# Sequence edits at the modelled interface of a GldH minibinder

The target is the gliding motility lipoprotein GldH from a Cyclobacteriaceae bacterium.

Target sequence: MRNLIMFYACMLALSACDETRLYEKNEDFKNRYWLAADQPTFEFDVDDKGTYNLYFTIRNESDYPNSNIYFTYHLTDSAGNTLEKKLTNQFLFDKKTGRPFGSTGLGYVYEHQFSMLENYSFKNPGTYTMRFEQFMRTDTLRGVLSVGLRVEKSQNSN

Starting binder sequence: SEEELSEEDEEKIYELMQEFFDQNPDIVYGKERTKEEVEKIREDLEKYLSENGMNALNYFQPRQ

Folding the sequences together gives this model.
Amino acid sequence: MRNLIMFYACMLALSACDETRLYEKNEDFKNRYWLAADQPTFEFDVDDKGTYNLYFTIRNESDYPNSNIYFTYHLTDSAGNTLEKKLTNQFLFDKKTGRPFGSTGLGYVYEHQFSMLENYSFKNPGTYTMRFEQFMRTDTLRGVLSVGLRVEKSQNSN
Amino acid sequence: SEEELSEEDEEKIYELMQEFFDQNPDIVYGKERTKEEVEKIREDLEKYLSENGMNALNYFQPRQ
């Protein structure tokens, strides 16, 4: 009887690990390149007060041609008002050693999660839009399998 | 292999790119762009970097 209660408590605790994730979506690039004119766009809803962490996610292959990626992000509300905009520079490979960063997946695919906004407060509940654009020197940025947006509620919500 | 950028040059390129985007907020942010608009913005960025002493050929972070 007591051991079954411990099993149920453990099962409940494991399921609670997912409660902070609000949104996670990726745009897959079938041809394994990210075109300059391809501007991945993600809509998500915010229903609760509190703070959120927003991450840019990217999956790249070992043949990605550079150590870094320049990209912009642009966060807008449902009326089209700009809330946040920024040019960012993130490293996918160590410049000095050439070693890939990120989590290794199958087939030498590397996954990265980069913080864009930490403990961010949305002024109102509603629908928001995040848009990405790559600003590498090529119109056809090869070795990119997907990019995405992850939104989760901050653990330090006050 | 290509010449590796110093940390100072990387920071300067990034600053110049940020300045370019700040000067062109309606073009660079806020709306979907046509292919022609994307090409024009990229040409203008390359020109801005070159005019400010950054050789556009060296702003890459190439892999070894």

All structures and outcomes described here are computed predictions, and none is an experimental measurement.

## The C-terminal loop and the loop before helix 3

Trial 1 makes the edit F60N in the binder's C-terminal loop, where the phenylalanine rests against target R137. The modelled interface improves, and this variant becomes the parent, the best design so far and the basis for further edits. N60 touches target M136 and R137 and hydrogen-bonds to the R137 backbone, while the backbones of binder Y59 and Q61 gain bonds to target N68. A small amide probably suits this site because it can pair with exposed backbone, which a phenyl ring cannot.

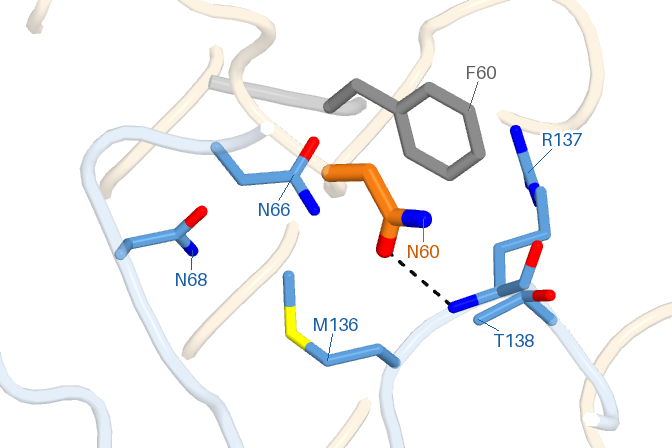
F60N near target N66, M136 and R137, with the old side chain in gray, the new one in orange and target residues in blue. In every panel, a dashed line is a polar contact in that particular model; the text goes by what most predictions agree on, which may be fewer bonds.

In trial 2, R63I replaces an arginine near the end of the same loop, which hydrogen-bonds to the backbone of target S62, Y64 and P65 and lies against P65, N66, S67 and F93. The variant scores far below the parent. I63 retains contact only with target N66 and F93. The likely cost is the loss of the guanidinium group, whose hydrogen bonds to backbone carbonyls no hydrocarbon side chain can reproduce.

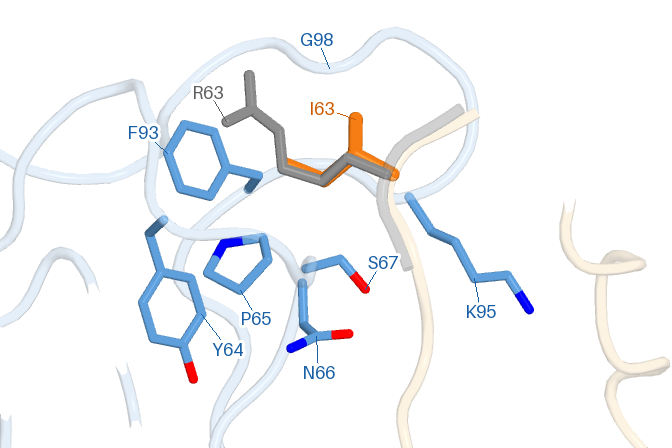
R63I beside target Y64, P65, N66, S67 and F93.

Trial 3 combines R33K+Y59W. Binder R33, in the loop before helix 3, forms a salt bridge with target E133 and a backbone hydrogen bond to Q39; binder Y59 lies against target Y70, M136 and R137 and bonds through its backbone to N68. The pair is predicted to stabilize the complex and is carried forward. K33 preserves the arginine's interactions and also leans on target Q39. W59 keeps the tyrosine's contacts and adds a hydrogen bond to the target F135 backbone, presumably from its indole NH. Either edit could account for the gain.

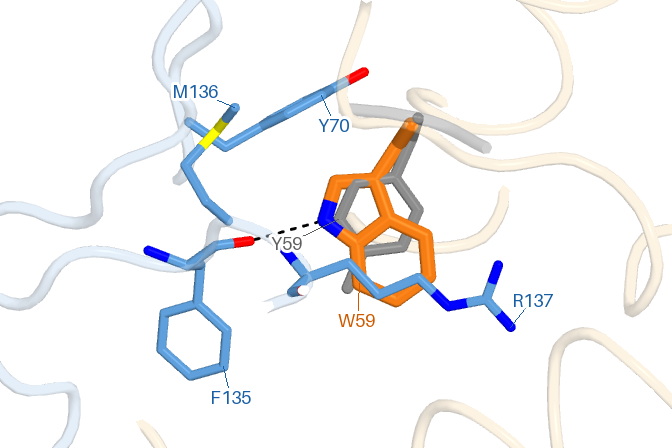
Y59W among target Y70, F135, M136 and R137.

## The central helices and their flanks

Trial 4 introduces L45Y in helix 3, at a leucine that only grazes target F135. The result is a far poorer predicted binder, for which no reliable bound arrangement emerges. There are thus no new contacts to interpret, but a larger ring with a polar tip may fit badly between the helix and the target's phenylalanine.

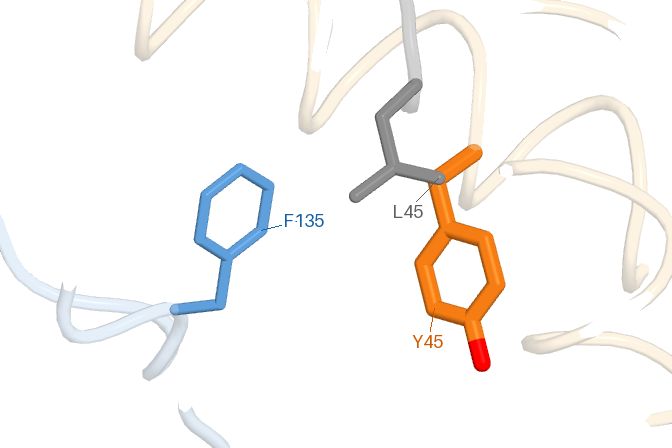
L45Y next to target F135.

Trial 5 lengthens a residue in the C-terminal loop with N55Q. The backbone of N55 hydrogen-bonds to target R137. The modelled interaction is essentially unchanged, and the parent is retained. Q55 has no persistent contact with the target, and binder L57 also loses its backbone bond to R137, which suggests that these particular bonds contribute little.

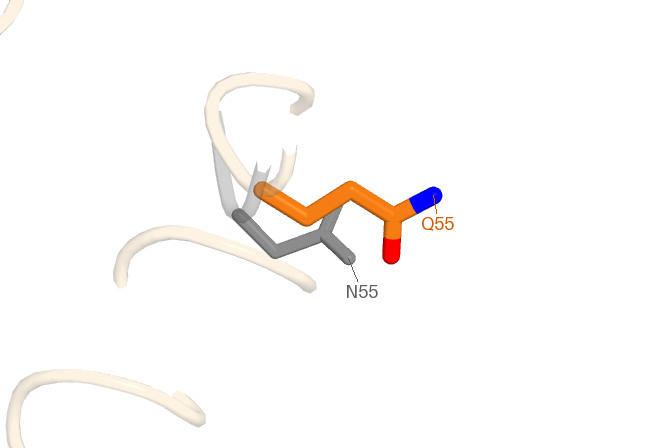
N55Q, with no target residue close enough to be drawn.

Trial 6, Y29F, removes a hydroxyl from helix 2. The tyrosine covers target T72, H74, K85 and K86, bonds through its backbone to H74, and offers its hydroxyl to the L87 backbone. The variant scores level with the parent and is not adopted. F29 keeps all these interactions except the bond to target L87, so the ring seems to matter more than its hydroxyl.

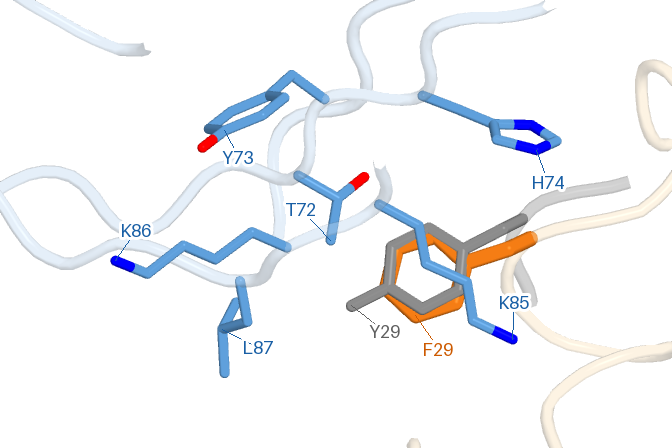
Y29F against target T72, H74, K85, K86 and L87.

Trial 7 pairs E10R+V38F. In helix 1, E10 forms a salt bridge with target K95; in helix 3, V38 sits against target A36 and A37. The modelled interface deteriorates. R10 still touches target K95 but brings a like charge close to it, while F38 meets the same alanines as the valine did. Repulsion is a plausible cause, although the bulk of F38 cannot be excluded, and the backbones of binder Y29, G30 and K33 also lose hydrogen bonds to the target.

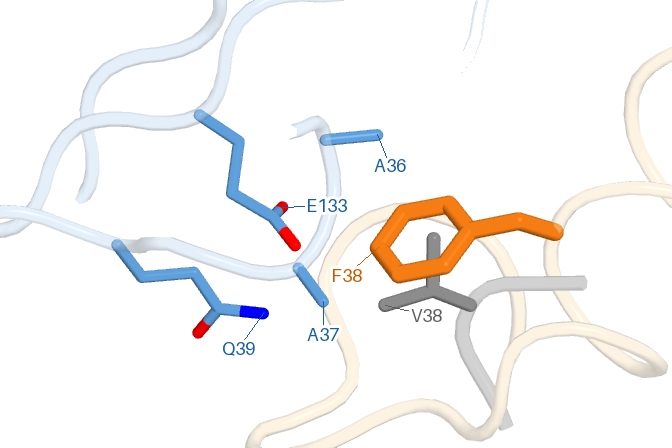
V38F near target A36, A37, Q39 and E133.

Trial 8 makes F21Y+R42I. Binder F21, in helix 1, contacts target T72, L87 and F135. Binder R42, in helix 3, touches target A36 and F135 and hydrogen-bonds to the backbone of Q134, M136 and T138. Together the edits are predicted to destabilize the complex severely, leaving the binder's placement uncertain. Isoleucine cannot supply the arginine's hydrogen bonds, and tyrosine may push a hydroxyl into a largely nonpolar patch, but the trial does not separate these effects.

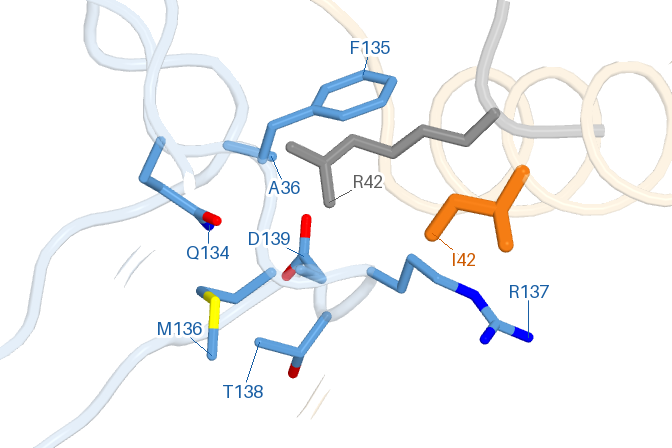
R42I beside target A36, Q134, F135, M136 and T138.

## Rings and basic side chains across the interface

In trial 9, Y29Q+W59Q exchanges aromatic residues for glutamine. Binder Y29 covers the target strands at T72, H74, K85 and K86, and binder W59 lies against target Y70, M136 and R137. The modelled interaction gets much weaker, and the binder cannot be positioned with confidence. A narrow, flexible amide probably fails to replace the broad surface of a ring, though the loss could arise at either site or both.

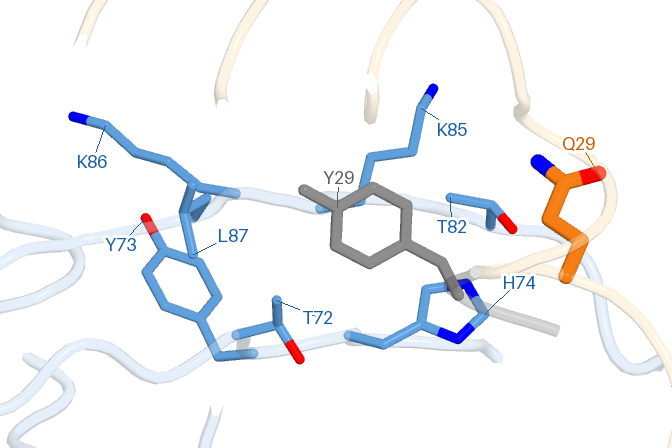
Y29Q, laid onto the parent's pose, near target T72, H74, K85 and K86.

Trial 10, K33A+R63M, removes positive charge from the binder's loops. K33 pairs with target E133 and contacts Q39, while R63 bonds to the target backbone at S62, Y64 and P65. This design scores far below the parent. A33 makes no lasting contact, and M63 touches target N66, S67 and F93 without the arginine's hydrogen bonds. The result agrees with R63I and suggests that a long nonpolar chain is not enough at position 63, although losing the salt bridge of K33 may contribute too.

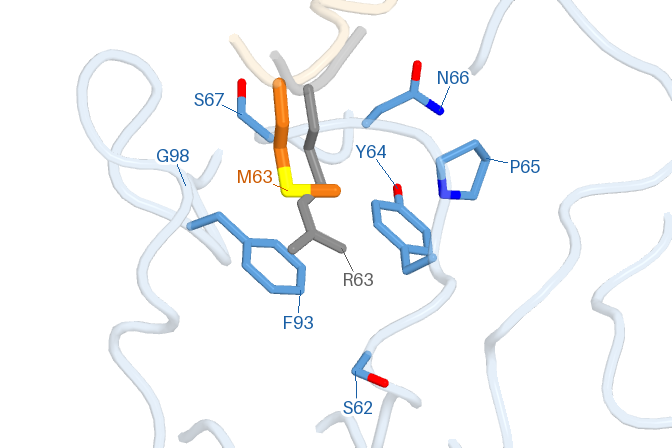
R63M alongside target S62, Y64, P65, N66, S67 and F93.

Trial 11 alters helix 3 with K35R+R42S. K35 rests against target A37, and R42 bonds to the backbone of target Q134, M136 and T138. The modelled interface deteriorates sharply, and no dependable binding geometry is found. Since K35R conserves charge whereas serine gives up the arginine's reach, R42S is the likelier cause, though this pair alone cannot show it.

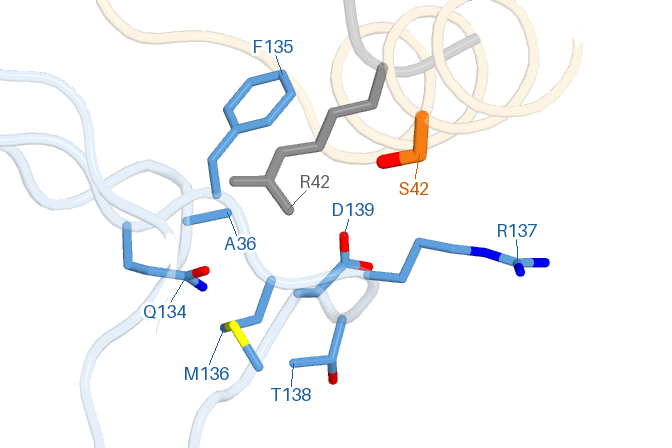
R42S near target A36, Q134, F135, M136 and T138.

## Helices 1 and 2

Trial 12 makes E10Y, replacing the helix 1 glutamate that forms a salt bridge with target K95. The variant is a better predicted binder and becomes the parent. Y10 itself only brushes target K95, but binder E7 takes over the salt bridge, and binder N58 gains contact with target R137. The tyrosine's own contacts do not explain the improvement, which may reflect a small adjustment of the whole binder.

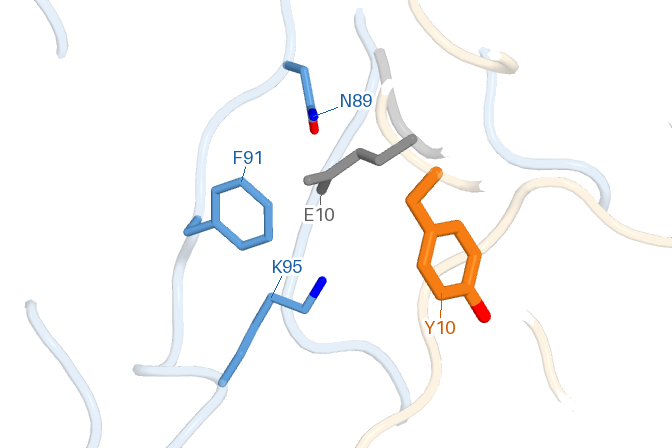
E10Y near target N89, F91 and K95.

Trial 13 combines F21V+Y29F. Binder F21 touches target T72, L87 and F135, and binder Y29 covers the neighbouring strand surface, with its hydroxyl bonded to the target L87 backbone. The modelled interaction gets stronger, and both edits are carried forward. V21 keeps contact with target L87 and F135 but not T72, while F29 again gives up the hydroxyl's bond and keeps the ring contacts. Binder E32 and K33 now lean on target Q39, and the E7 salt bridge disappears. Because Y29F alone was neutral in an earlier parent, the smaller valine may be what lets the binder settle, but F21V is never tested by itself.

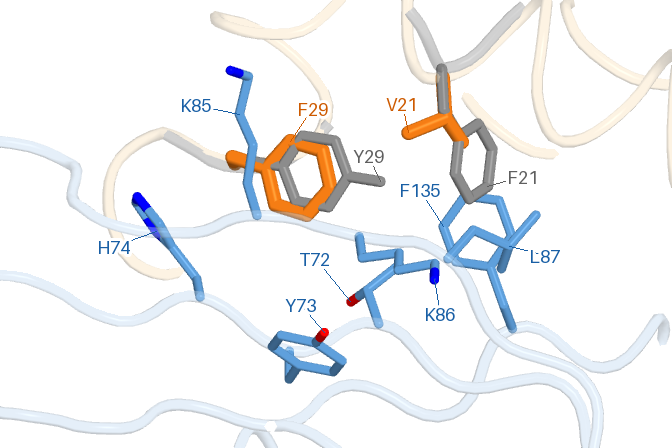
F21V+Y29F with target T72, H74, K85, K86, L87 and F135.

Trial 14 applies Y10Q to a tyrosine that now has no consistent target contact. The variant scores below the parent. Q10 does gain a hydrogen bond to target K95, but binder I41 loses contact with target F135, N58 with R137, and Q61 loses a backbone bond to S67. Why these distant changes occur is unclear; a new hydrogen bond evidently does not guarantee a better prediction.

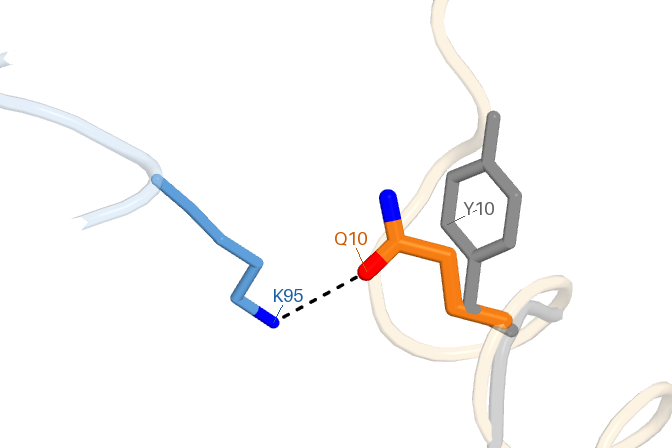
Y10Q beside target K95.

## Helix 3 and the surrounding contacts

Trial 15 tests R42S alone. In the current parent, this arginine lies against target F135 and hydrogen-bonds to the backbone of Q134 and M136. The edit is predicted to destabilize the complex greatly. S42 makes only a glancing contact with target R137, and binder E32 and K33 no longer lean on target Q39. Here the effect is isolated, and with the earlier serine and isoleucine variants it suggests that position 42 needs a long hydrogen-bond donor that can reach the target backbone.

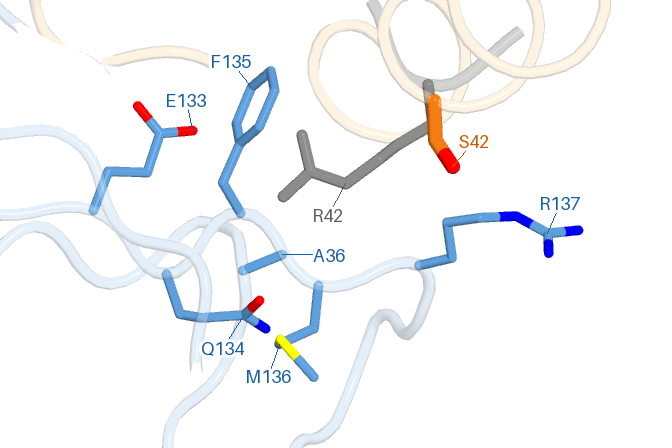
R42S opposite target Q134, F135, M136 and R137.

Trial 16 edits both terminal loops with E4P+L57K. E4 has no regular contact with the target, and L57 bonds through its backbone to target R137. The result is a poorer predicted binder. P4 likewise stays clear of the target, K57 scarcely meets R137, and binder N58 loses its contact with that arginine. A lysine may be unwelcome beside the target's positive charge, though an effect of proline on the binder's N-terminus is also possible.

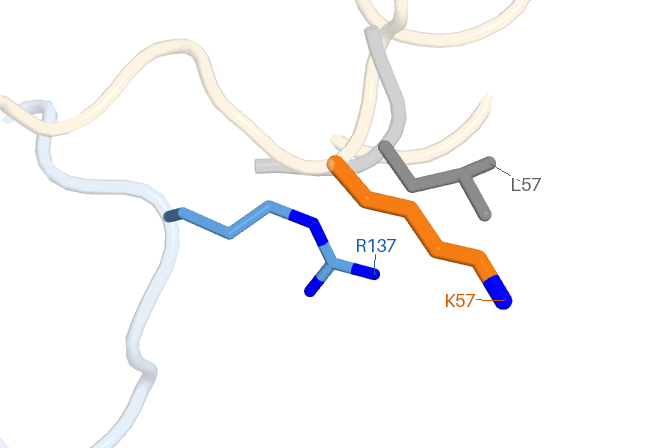
L57K near target R137.

Trial 17 makes Y14F+E39K. In helix 1, Y14 lies over target Y70, L87, T88 and N89 and hydrogen-bonds to the backbone of L87 and N89; in helix 3, E39 has no stable target contact. The modelled interface holds steady, and the parent stays. F14 keeps the ring contacts without the hydrogen bonds, and K39 remains unengaged. Unless the edits offset each other, the hydroxyl at position 14 is dispensable, like that at 29.

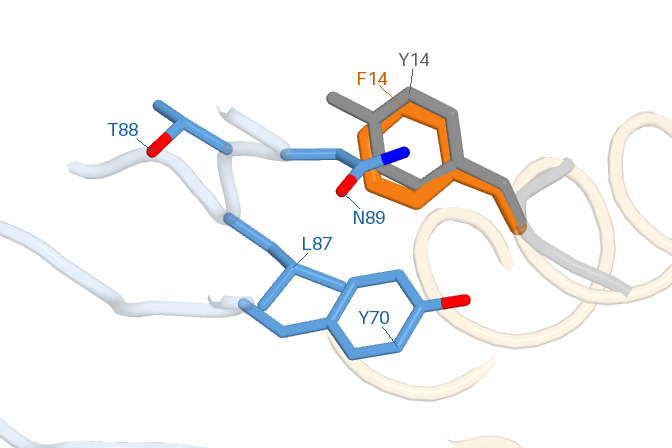
Y14F over target Y70, L87, T88 and N89.

Trial 18, V38R, replaces the helix 3 valine that sits against target A36 and A37. The variant scores about the same as the parent and is not kept. R38 preserves the alanine contacts and adds a salt bridge with target D139, while binder F29 and K33 lose backbone bonds to target H74 and Q39. These changes may cancel, and a salt bridge exposed to water often yields little net benefit.

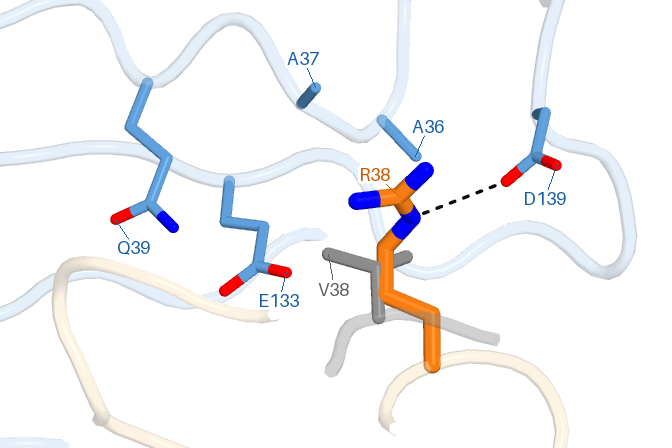
V38R near target A36, A37 and D139.

## What the predictions favor against GldH

The best design is that of trial 13, carrying E10Y+F21V+Y29F+R33K+Y59W+F60N. It scores far above the starting binder, and its interface is predicted with confidence.

Final binder sequence: SEEELSEEDYEKIYELMQEFVDQNPDIVFGKEKTKEEVEKIREDLEKYLSENGMNALNWNQPRQ

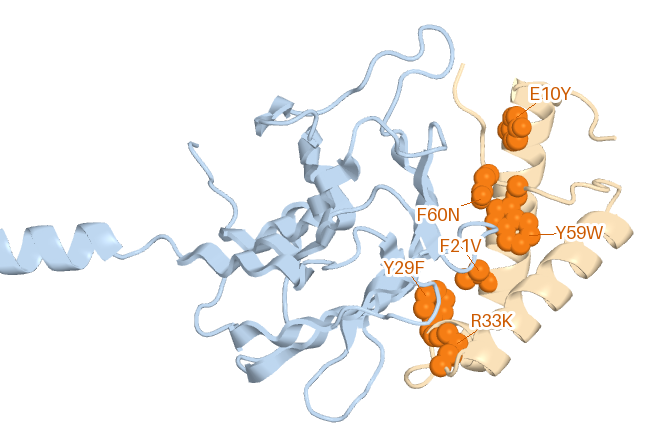
The final complex, with the target in pale blue, the binder in pale orange and side chains that differ from the start as orange spheres.

The predictions most clearly favor arginine at binder positions 42 and 63, each bonding to the backbone of a target loop, at Q134 and M136 and at S62 and Y64 respectively. Position 60 does better with asparagine, which bonds to the target R137 backbone, than with phenylalanine. Lysine or arginine at 33 supplies a partner for target E133.

Between these polar anchors, the favored designs cover the target's strands with rings: tyrosine or phenylalanine at binder positions 14 and 29, where the hydroxyl appears optional, and tryptophan at 59 against target Y70, M136 and R137. Around target F135 they use aliphatic side chains, including binder V21, I41 and L45. Tyrosine is the preferred residue among those tried at position 10, for reasons its contacts do not reveal.

The edits to avoid are serine at 42, nonpolar residues in place of either anchoring arginine, and tyrosine at 45. On the weaker evidence of paired edits, the predictions also disfavor glutamine in place of the rings at 29 and 59, and positive charge near target K95 or R137.